# Minibinder substitutions against a Bacteroidales pyrophosphokinase

The target was 2-amino-4-hydroxy-6-hydroxymethyldihydropteridine pyrophosphokinase, a folate biosynthesis enzyme from Bacteroidales. The site comprised an exposed strand and its neighbouring strands, helices and loops.

Target sequence: MSHTVFLAFGSNLGNRKENLSRALELLKHEGLKPVSVSLPVITAPEGFESSNQFLNSAAIFTTESSPFEVLKITQRIERTLGRMQKSHDGIYHDRTMDIDILFYDNETINTPELTIPHPKIAERLFVLRPLCEIAPLFRHPITGKTIRELLDSACRQ

Starting 94-residue binder: MTQDEIIYKAFLKLAEKLKEKIGLDIKKLEFSEPIGDLYQLRVYFKNSDLVVSVIYDAKTKSANILQRGSKSAKELDKEEIIKDINEIIEELEK

Modelled complex:
Amino acid sequence: MSHTVFLAFGSNLGNRKENLSRALELLKHEGLKPVSVSLPVITAPEGFESSNQFLNSAAIFTTESSPFEVLKITQRIERTLGRMQKSHDGIYHDRTMDIDILFYDNETINTPELTIPHPKIAERLFVLRPLCEIAPLFRHPITGKTIRELLDSACRQ
Amino acid sequence: MTQDEIIYKAFLKLAEKLKEKIGLDIKKLEFSEPIGDLYQLRVYFKNSDLVVSVIYDAKTKSANILQRGSKSAKELDKEEIIKDINEIIEELEK
Repeated sequence: MSHTVFLAFGSNLGNRKENLSRALELLKHEGLKPVSVSLPVITAPEGFESSNQFLNSAAIFTTESSPFEVLKITQRIERTLGRMQKSHDGIYHDRTMDIDILFYDNETINTPELTIPHPKIAERLFVLRPLCEIAPLFRHPITGKTIRELLDSACRQ
Repeated sequence: MTQDEIIYKAFLKLAEKLKEKIGLDIKKLEFSEPIGDLYQLRVYFKNSDLVVSVIYDAKTKSANILQRGSKSAKELDKEEIIKDINEIIEELEK
């Protein structure tokens, strides 16, 4: 049975578009087929230094995998991308790409290893902005607010 | 024509087919720059929360589609739409 899963991506490395492209290819190979991907948002937490830049993106996929299988897939891909980045620049990087599960259909899951919807969506502009680009009208299954409404609320703070 | 031109022109043609199949006027078409080989189309419809999202993977010549929103809209046949986009692209490549 096909399900809809929303993922958030974060990367702190300079070749950020390639990292996103590689993540999407690996996800597709694992059966997470993309249907919408936001343009990456690049931020510099301490000014203009490119070495401190972060890529943030969100995407929607179709999948036959369960929420826990998706978690295993995302964790495996995070590890794989860490190894690929090490060979690219010769330096080991623990966190080449973070992949968070935002939503899975309209389900709520609360376990020690997996919380869906992601508990920090409403607080994170770096998630809400790219998510709002691709799914402004999607309603958070707990709050009932659209992504647009969540973004507007977060921006007023 | 370049690959970009062919695919974006195919997206315009596909959007007209989607309008005909759904029976709603189009509010907005969103194209974005490709990410790797992935080309994207999002179609929004007037007086509806319906969104149709399409990704065409130019490397594998495959597509994926998702229809979200309005419960009253006709459900699209995903395999038919995938066939449609591939046929449109093939015709434009001649």

All structures were computer models, and effects on binding were predicted from them rather than measured. Each design was made from the best one so far, called the parent. Residues belong to the binder unless marked as the target's.

1. The first design changed I to F at position 35 and N to E at position 64. Loop residue I35 had rested on target L20 and V37, while N64, in strand 4, had touched target V35 and hydrogen-bonded to target T62 and the target K33 backbone. Predicted binding was greatly reduced, and no reliable pose emerged. Glutamate cannot donate hydrogen bonds as asparagine does, though the larger ring may also have interfered.

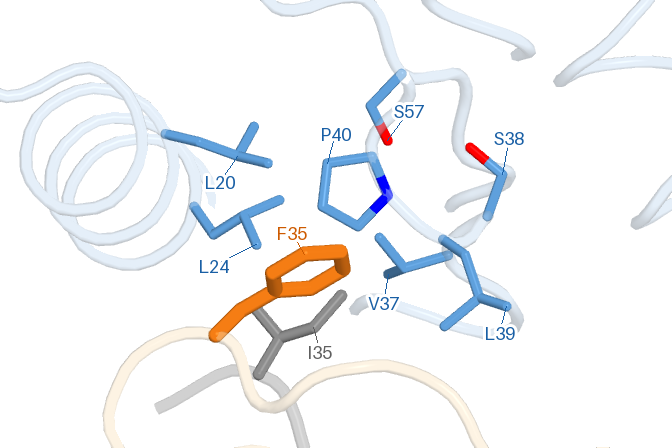
I to F at position 35 near target L20, L24 and V37, with the old side chain gray, the new one orange and target residues blue. Dashes in these pictures mark polar contacts in a single prediction; only those that persist from model to model count as bonds in the text.

2. E to H at position 30 was paired with S to N at position 62. In strand 1, E30 had grazed target E133; in strand 4, S62 had hydrogen-bonded to target K28. The modelled interface deteriorated sharply, leaving the binder's placement uncertain. Asparagine may have been too long to preserve serine's bond.

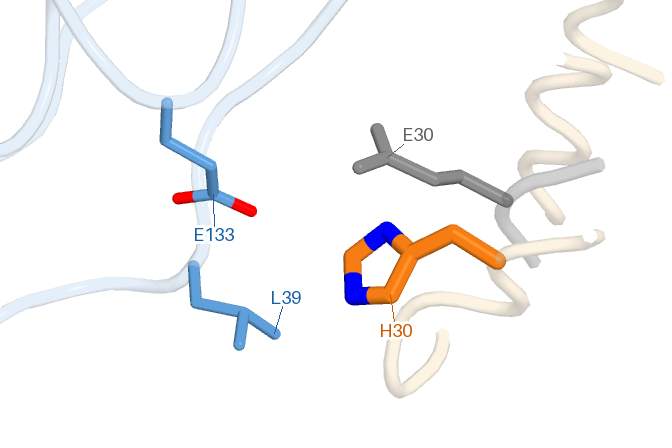
E to H at position 30, with target L39 and E133.

3. T to E at position 60 came with N to Q at position 64. Loop residue T60 had hydrogen-bonded to target K28, and N64 to target K33 and T62. Predicted affinity fell steeply, with no dependable pose. Glutamine kept the amide but perhaps held it too far out; its effect could not be separated from glutamate's.

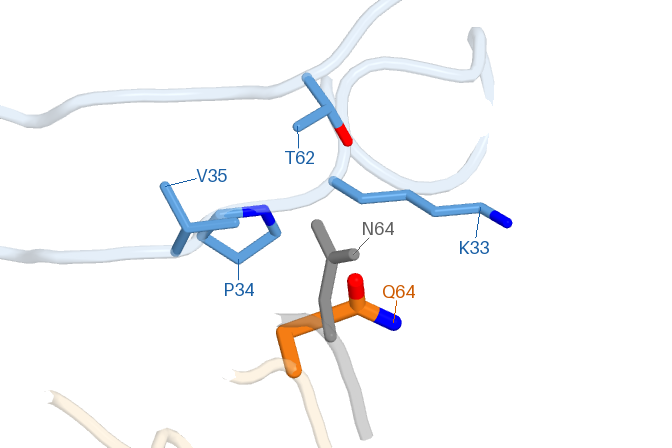
N to Q at position 64, with target K33, V35 and T62.

4. Strand 2 received L to F at position 38 and Y to R at position 44. L38 had lain against target L24 and P34, and Y44 had skimmed target E133 and P136. This was a far better predicted binder and became the parent. F38 kept leucine's contacts and reached target E25, while R44 remained peripheral. I35 gained packing against target S21 and L24, and N64 against target K33. The ring plausibly filled the space between the target's helix and strand more fully, although neither substitution was tested alone.

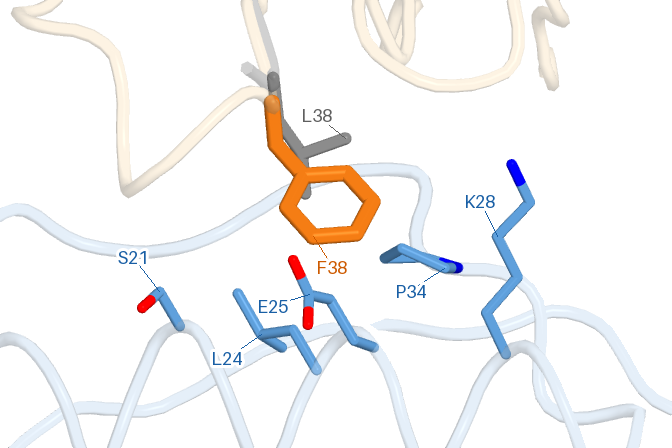
L to F at position 38, with target L24, E25 and P34.

5. F to I at position 38 and T to R at position 60 replaced the ring on target L24, E25 and P34 and a hydrogen-bond partner of target K28. The pair was computed to be highly unfavorable, and the binder could not be placed reliably. Isoleucine may have covered less surface, and arginine may have repelled the lysine.

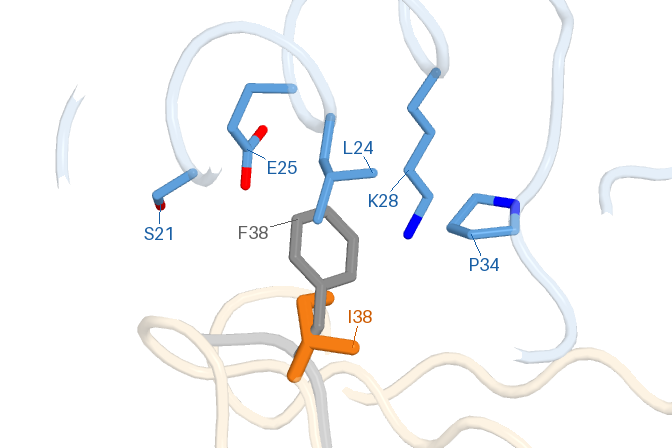
F to I at position 38, with target L24, E25 and P34.

6. F to Y at position 38 added a hydroxyl to the ring against target L24, while N to Q at position 64 lengthened the amide bonded to target K33 and T62. Predicted binding was much reduced, with no trustworthy pose. Burying a hydroxyl can be costly, but Q64, shared with design 3, was also a suspect.

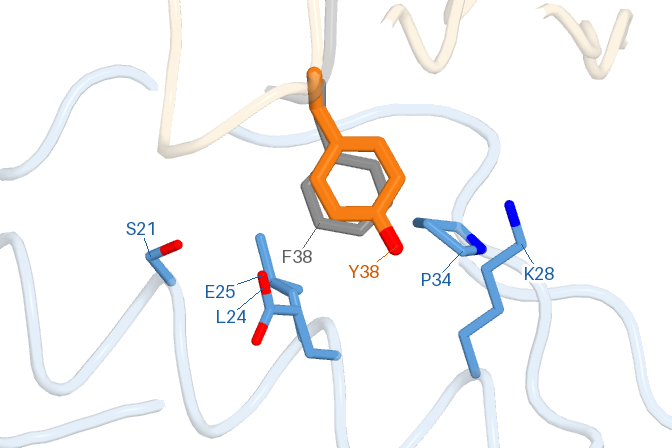
F to Y at position 38, with target L24, E25 and P34.

7. K to V at position 17 accompanied V to L at position 54. K17, in helix 1, had made no lasting target contact, and V54, in strand 3, had only brushed target V35. Predicted affinity rose, and both substitutions were carried forward. Contacts at these positions stayed the same and did not explain the gain.

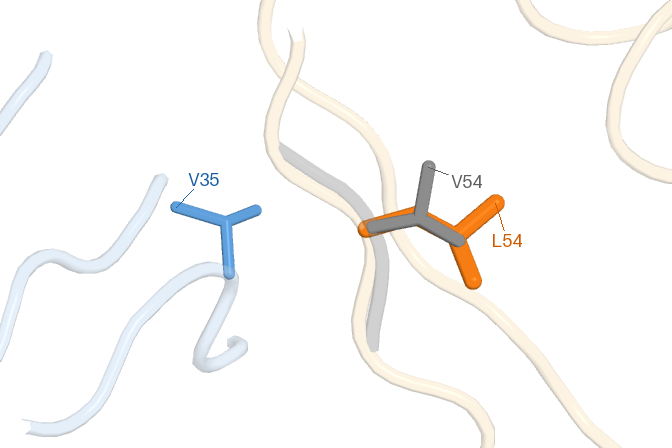
V to L at position 54, with target V35.

8. I to Q at position 55 was combined with T to I at position 60. I55, in strand 3, had covered target P34, V35 and S36, and T60 had bonded to target K28. The design was a much poorer predicted binder, without a settled pose. It probably suffered from putting a polar group on a largely nonpolar patch, losing threonine's hydroxyl, or both.

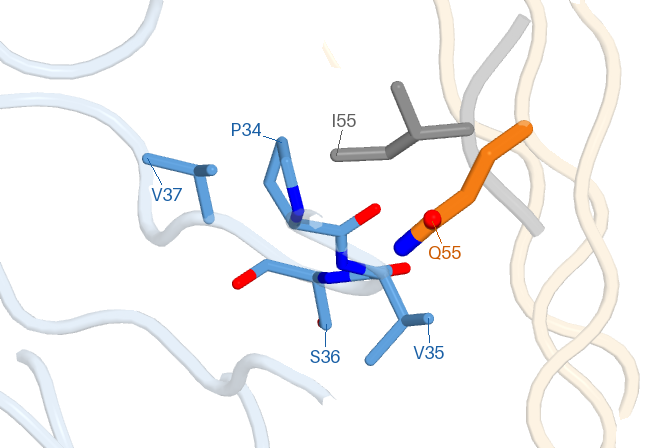
I to Q at position 55, overlaid on the parent's pose, with target P34, V35 and S36.

9. The substitutions were Q to F at position 40 and L to S at position 66. Q40, in strand 2, had lain against target V37 and hydrogen-bonded to its backbone; L66, in strand 4, had contacted target V35. The modelled interface deteriorated severely, and no clear arrangement emerged. Phenylalanine cannot make that side-chain bond, and serine likely left the valine less covered.

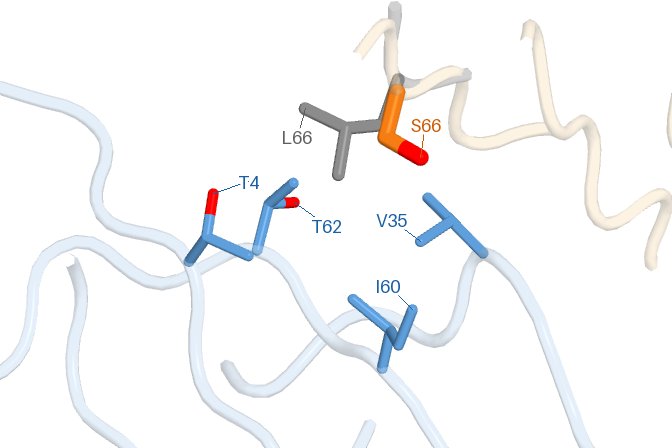
L to S at position 66, overlaid on the parent's pose, with target V35, I60 and T62.

10. Q to Y at position 40 replaced the amide bonded to target V37, and I to Y at position 65 altered a strand 4 residue that had scarcely met target V35. Predicted affinity fell sharply. Y40 lay against target V37 and L39 without the backbone bond, and Y65 stayed marginal. E33 gained a salt bridge to target K17, and N64 traded packing on target K33 for a bond to the target P34 backbone. These gains may not have offset the lost glutamine bond.

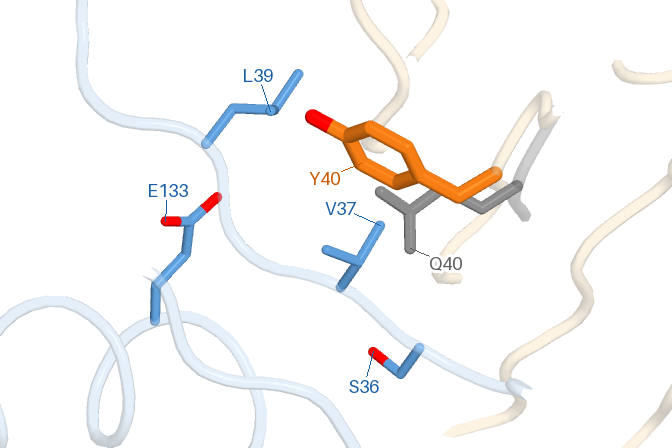
Q to Y at position 40, with target V37 and L39.

11. Q to L at position 40 and I to T at position 55 changed the side chains that had met target P34 through V37. They were computed to be strongly unfavorable, with no credible pose. Leucine lacks the bonding amide, and threonine presumably offered less nonpolar packing.

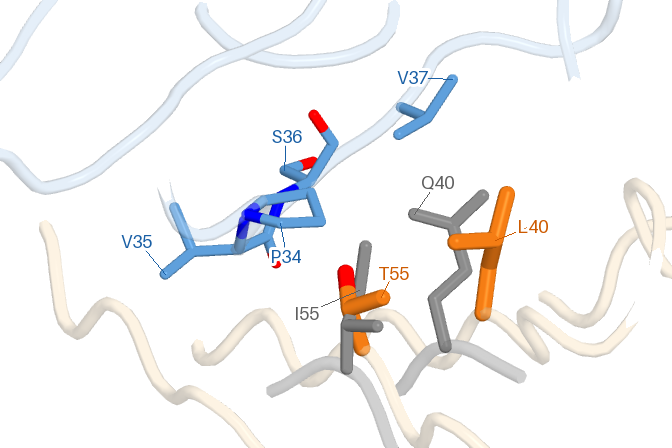
Q to L at position 40 and I to T at position 55, with target P34 through V37.

12. Q to T at position 40 shortened the partner of target V37, alongside D to F at position 49, a loop residue that had lightly touched target L137. Predicted binding was reduced. T40 hardly reached target S36 and V37, while F49 settled against target L137. I35, R42 and I55 gained packing on target P40, I134 and V37, respectively. Added packing again seemed insufficient to replace the backbone bond.

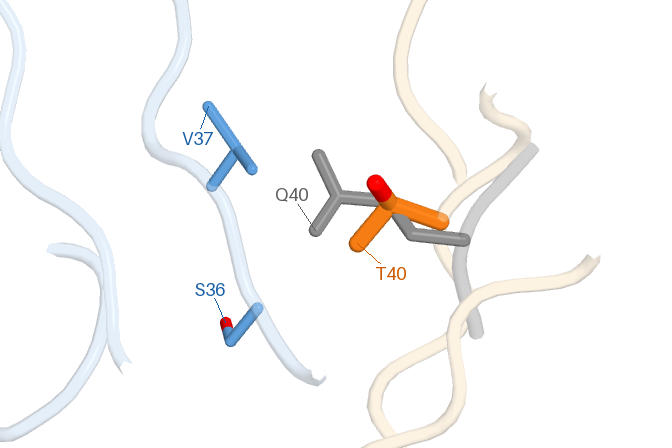
Q to T at position 40, with target S36 and V37.

13. S to A at position 53, in strand 3, joined N to W at position 64. Both old residues had touched target V35, and N64 had bonded to target K33 and T62. The modelled interface deteriorated greatly. A53 made only faint contact, and W64 leaned on target K28, K33 and P34 without asparagine's bonds. S32 gained contact with target L39, but S62 lost its bond to target K28. The bulky indole probably disrupted this polar cluster.

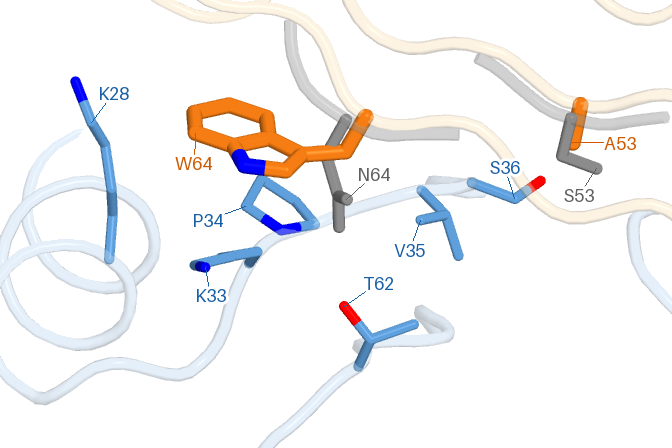
S to A at position 53 and N to W at position 64, with target K28, K33, V35 and T62.

14. F to L at position 38 removed the ring from target L24, E25, K28 and P34, and N to L at position 64 removed the amide bonded to target K33 and T62. The result was a far poorer predicted binder with an unresolved pose. L38 had formed an interface in the starting design, which cast suspicion on the lost amide without isolating it.

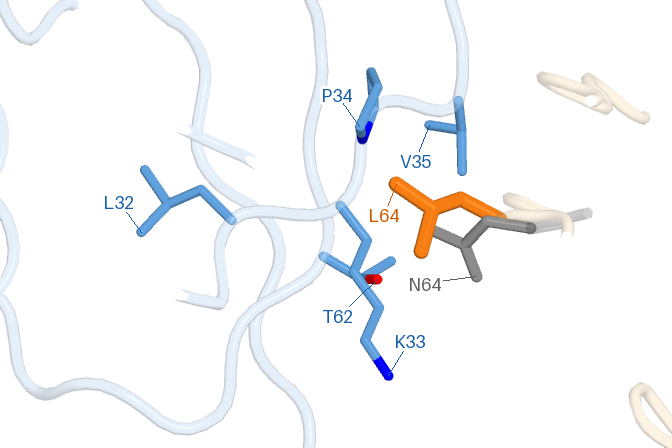
N to L at position 64, overlaid on the parent's pose, with target K33, V35 and T62.

15. F to A at position 38 cut away the same ring. R to E at position 42 reversed the charge of a strand 2 residue that had hydrogen-bonded to target S36 and formed a salt bridge with target E133. Predicted affinity fell far below the parent's. A38 made no stable contact, and E42 only grazed target S36 and I134. I35 lost target L20 and R44 lost a bond to the target E133 backbone, although N64 gained one to target P34 and D37 no longer lay near the like-charged target E25. Lost packing and lost charge pairing probably both contributed.

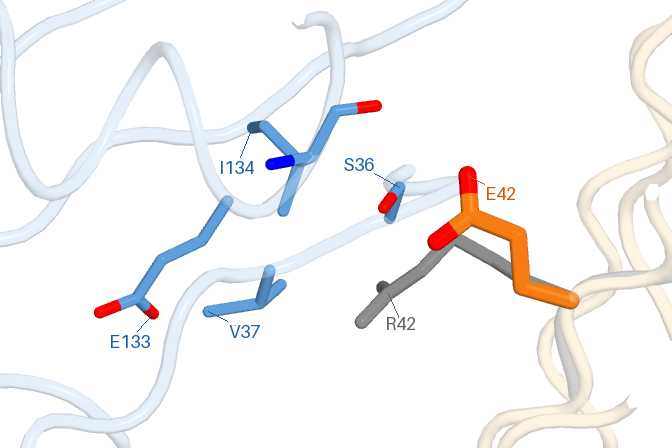
R to E at position 42, with target S36, E133 and I134.

Design 7 was the best overall and a far better predicted binder than the start, with a confidently modelled interface. It carried K to V at position 17, L to F at position 38, Y to R at position 44 and V to L at position 54.

Final sequence: MTQDEIIYKAFLKLAEVLKEKIGLDIKKLEFSEPIGDFYQLRVRFKNSDLVVSLIYDAKTKSANILQRGSKSAKELDKEEIIKDINEIIEELEK

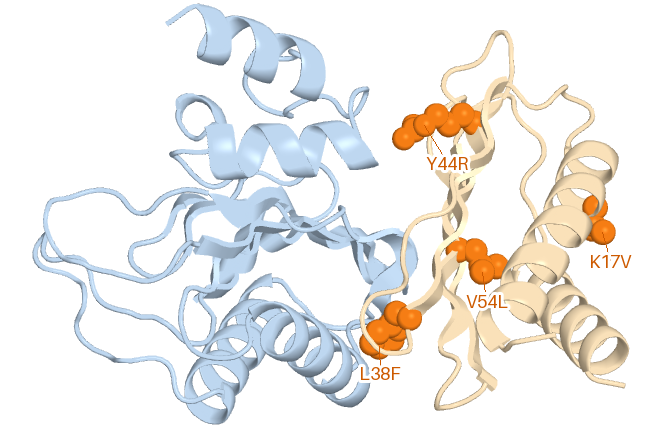
The final complex, with the target pale blue, the binder pale orange and side chains differing from the start as orange spheres.

The predictions favored nonpolar packing along the target's strand and adjacent helix: I35 on target L20, L24 and V37, phenylalanine at 38 between target L24 and P34, and I55 and L66 over target V35. They also favored the amides Q40 and N64 for bonding to the target backbone, a positive R42 facing target E133, and the short polar D57, T60 and S62 around target K28. Because substitutions came in pairs, these individual preferences remained inferences. The changes to avoid were replacing either amide, even for extra packing, shrinking the nonpolar contacts or making them polar, reversing the charge at 42, and enlarging positions 60 or 62.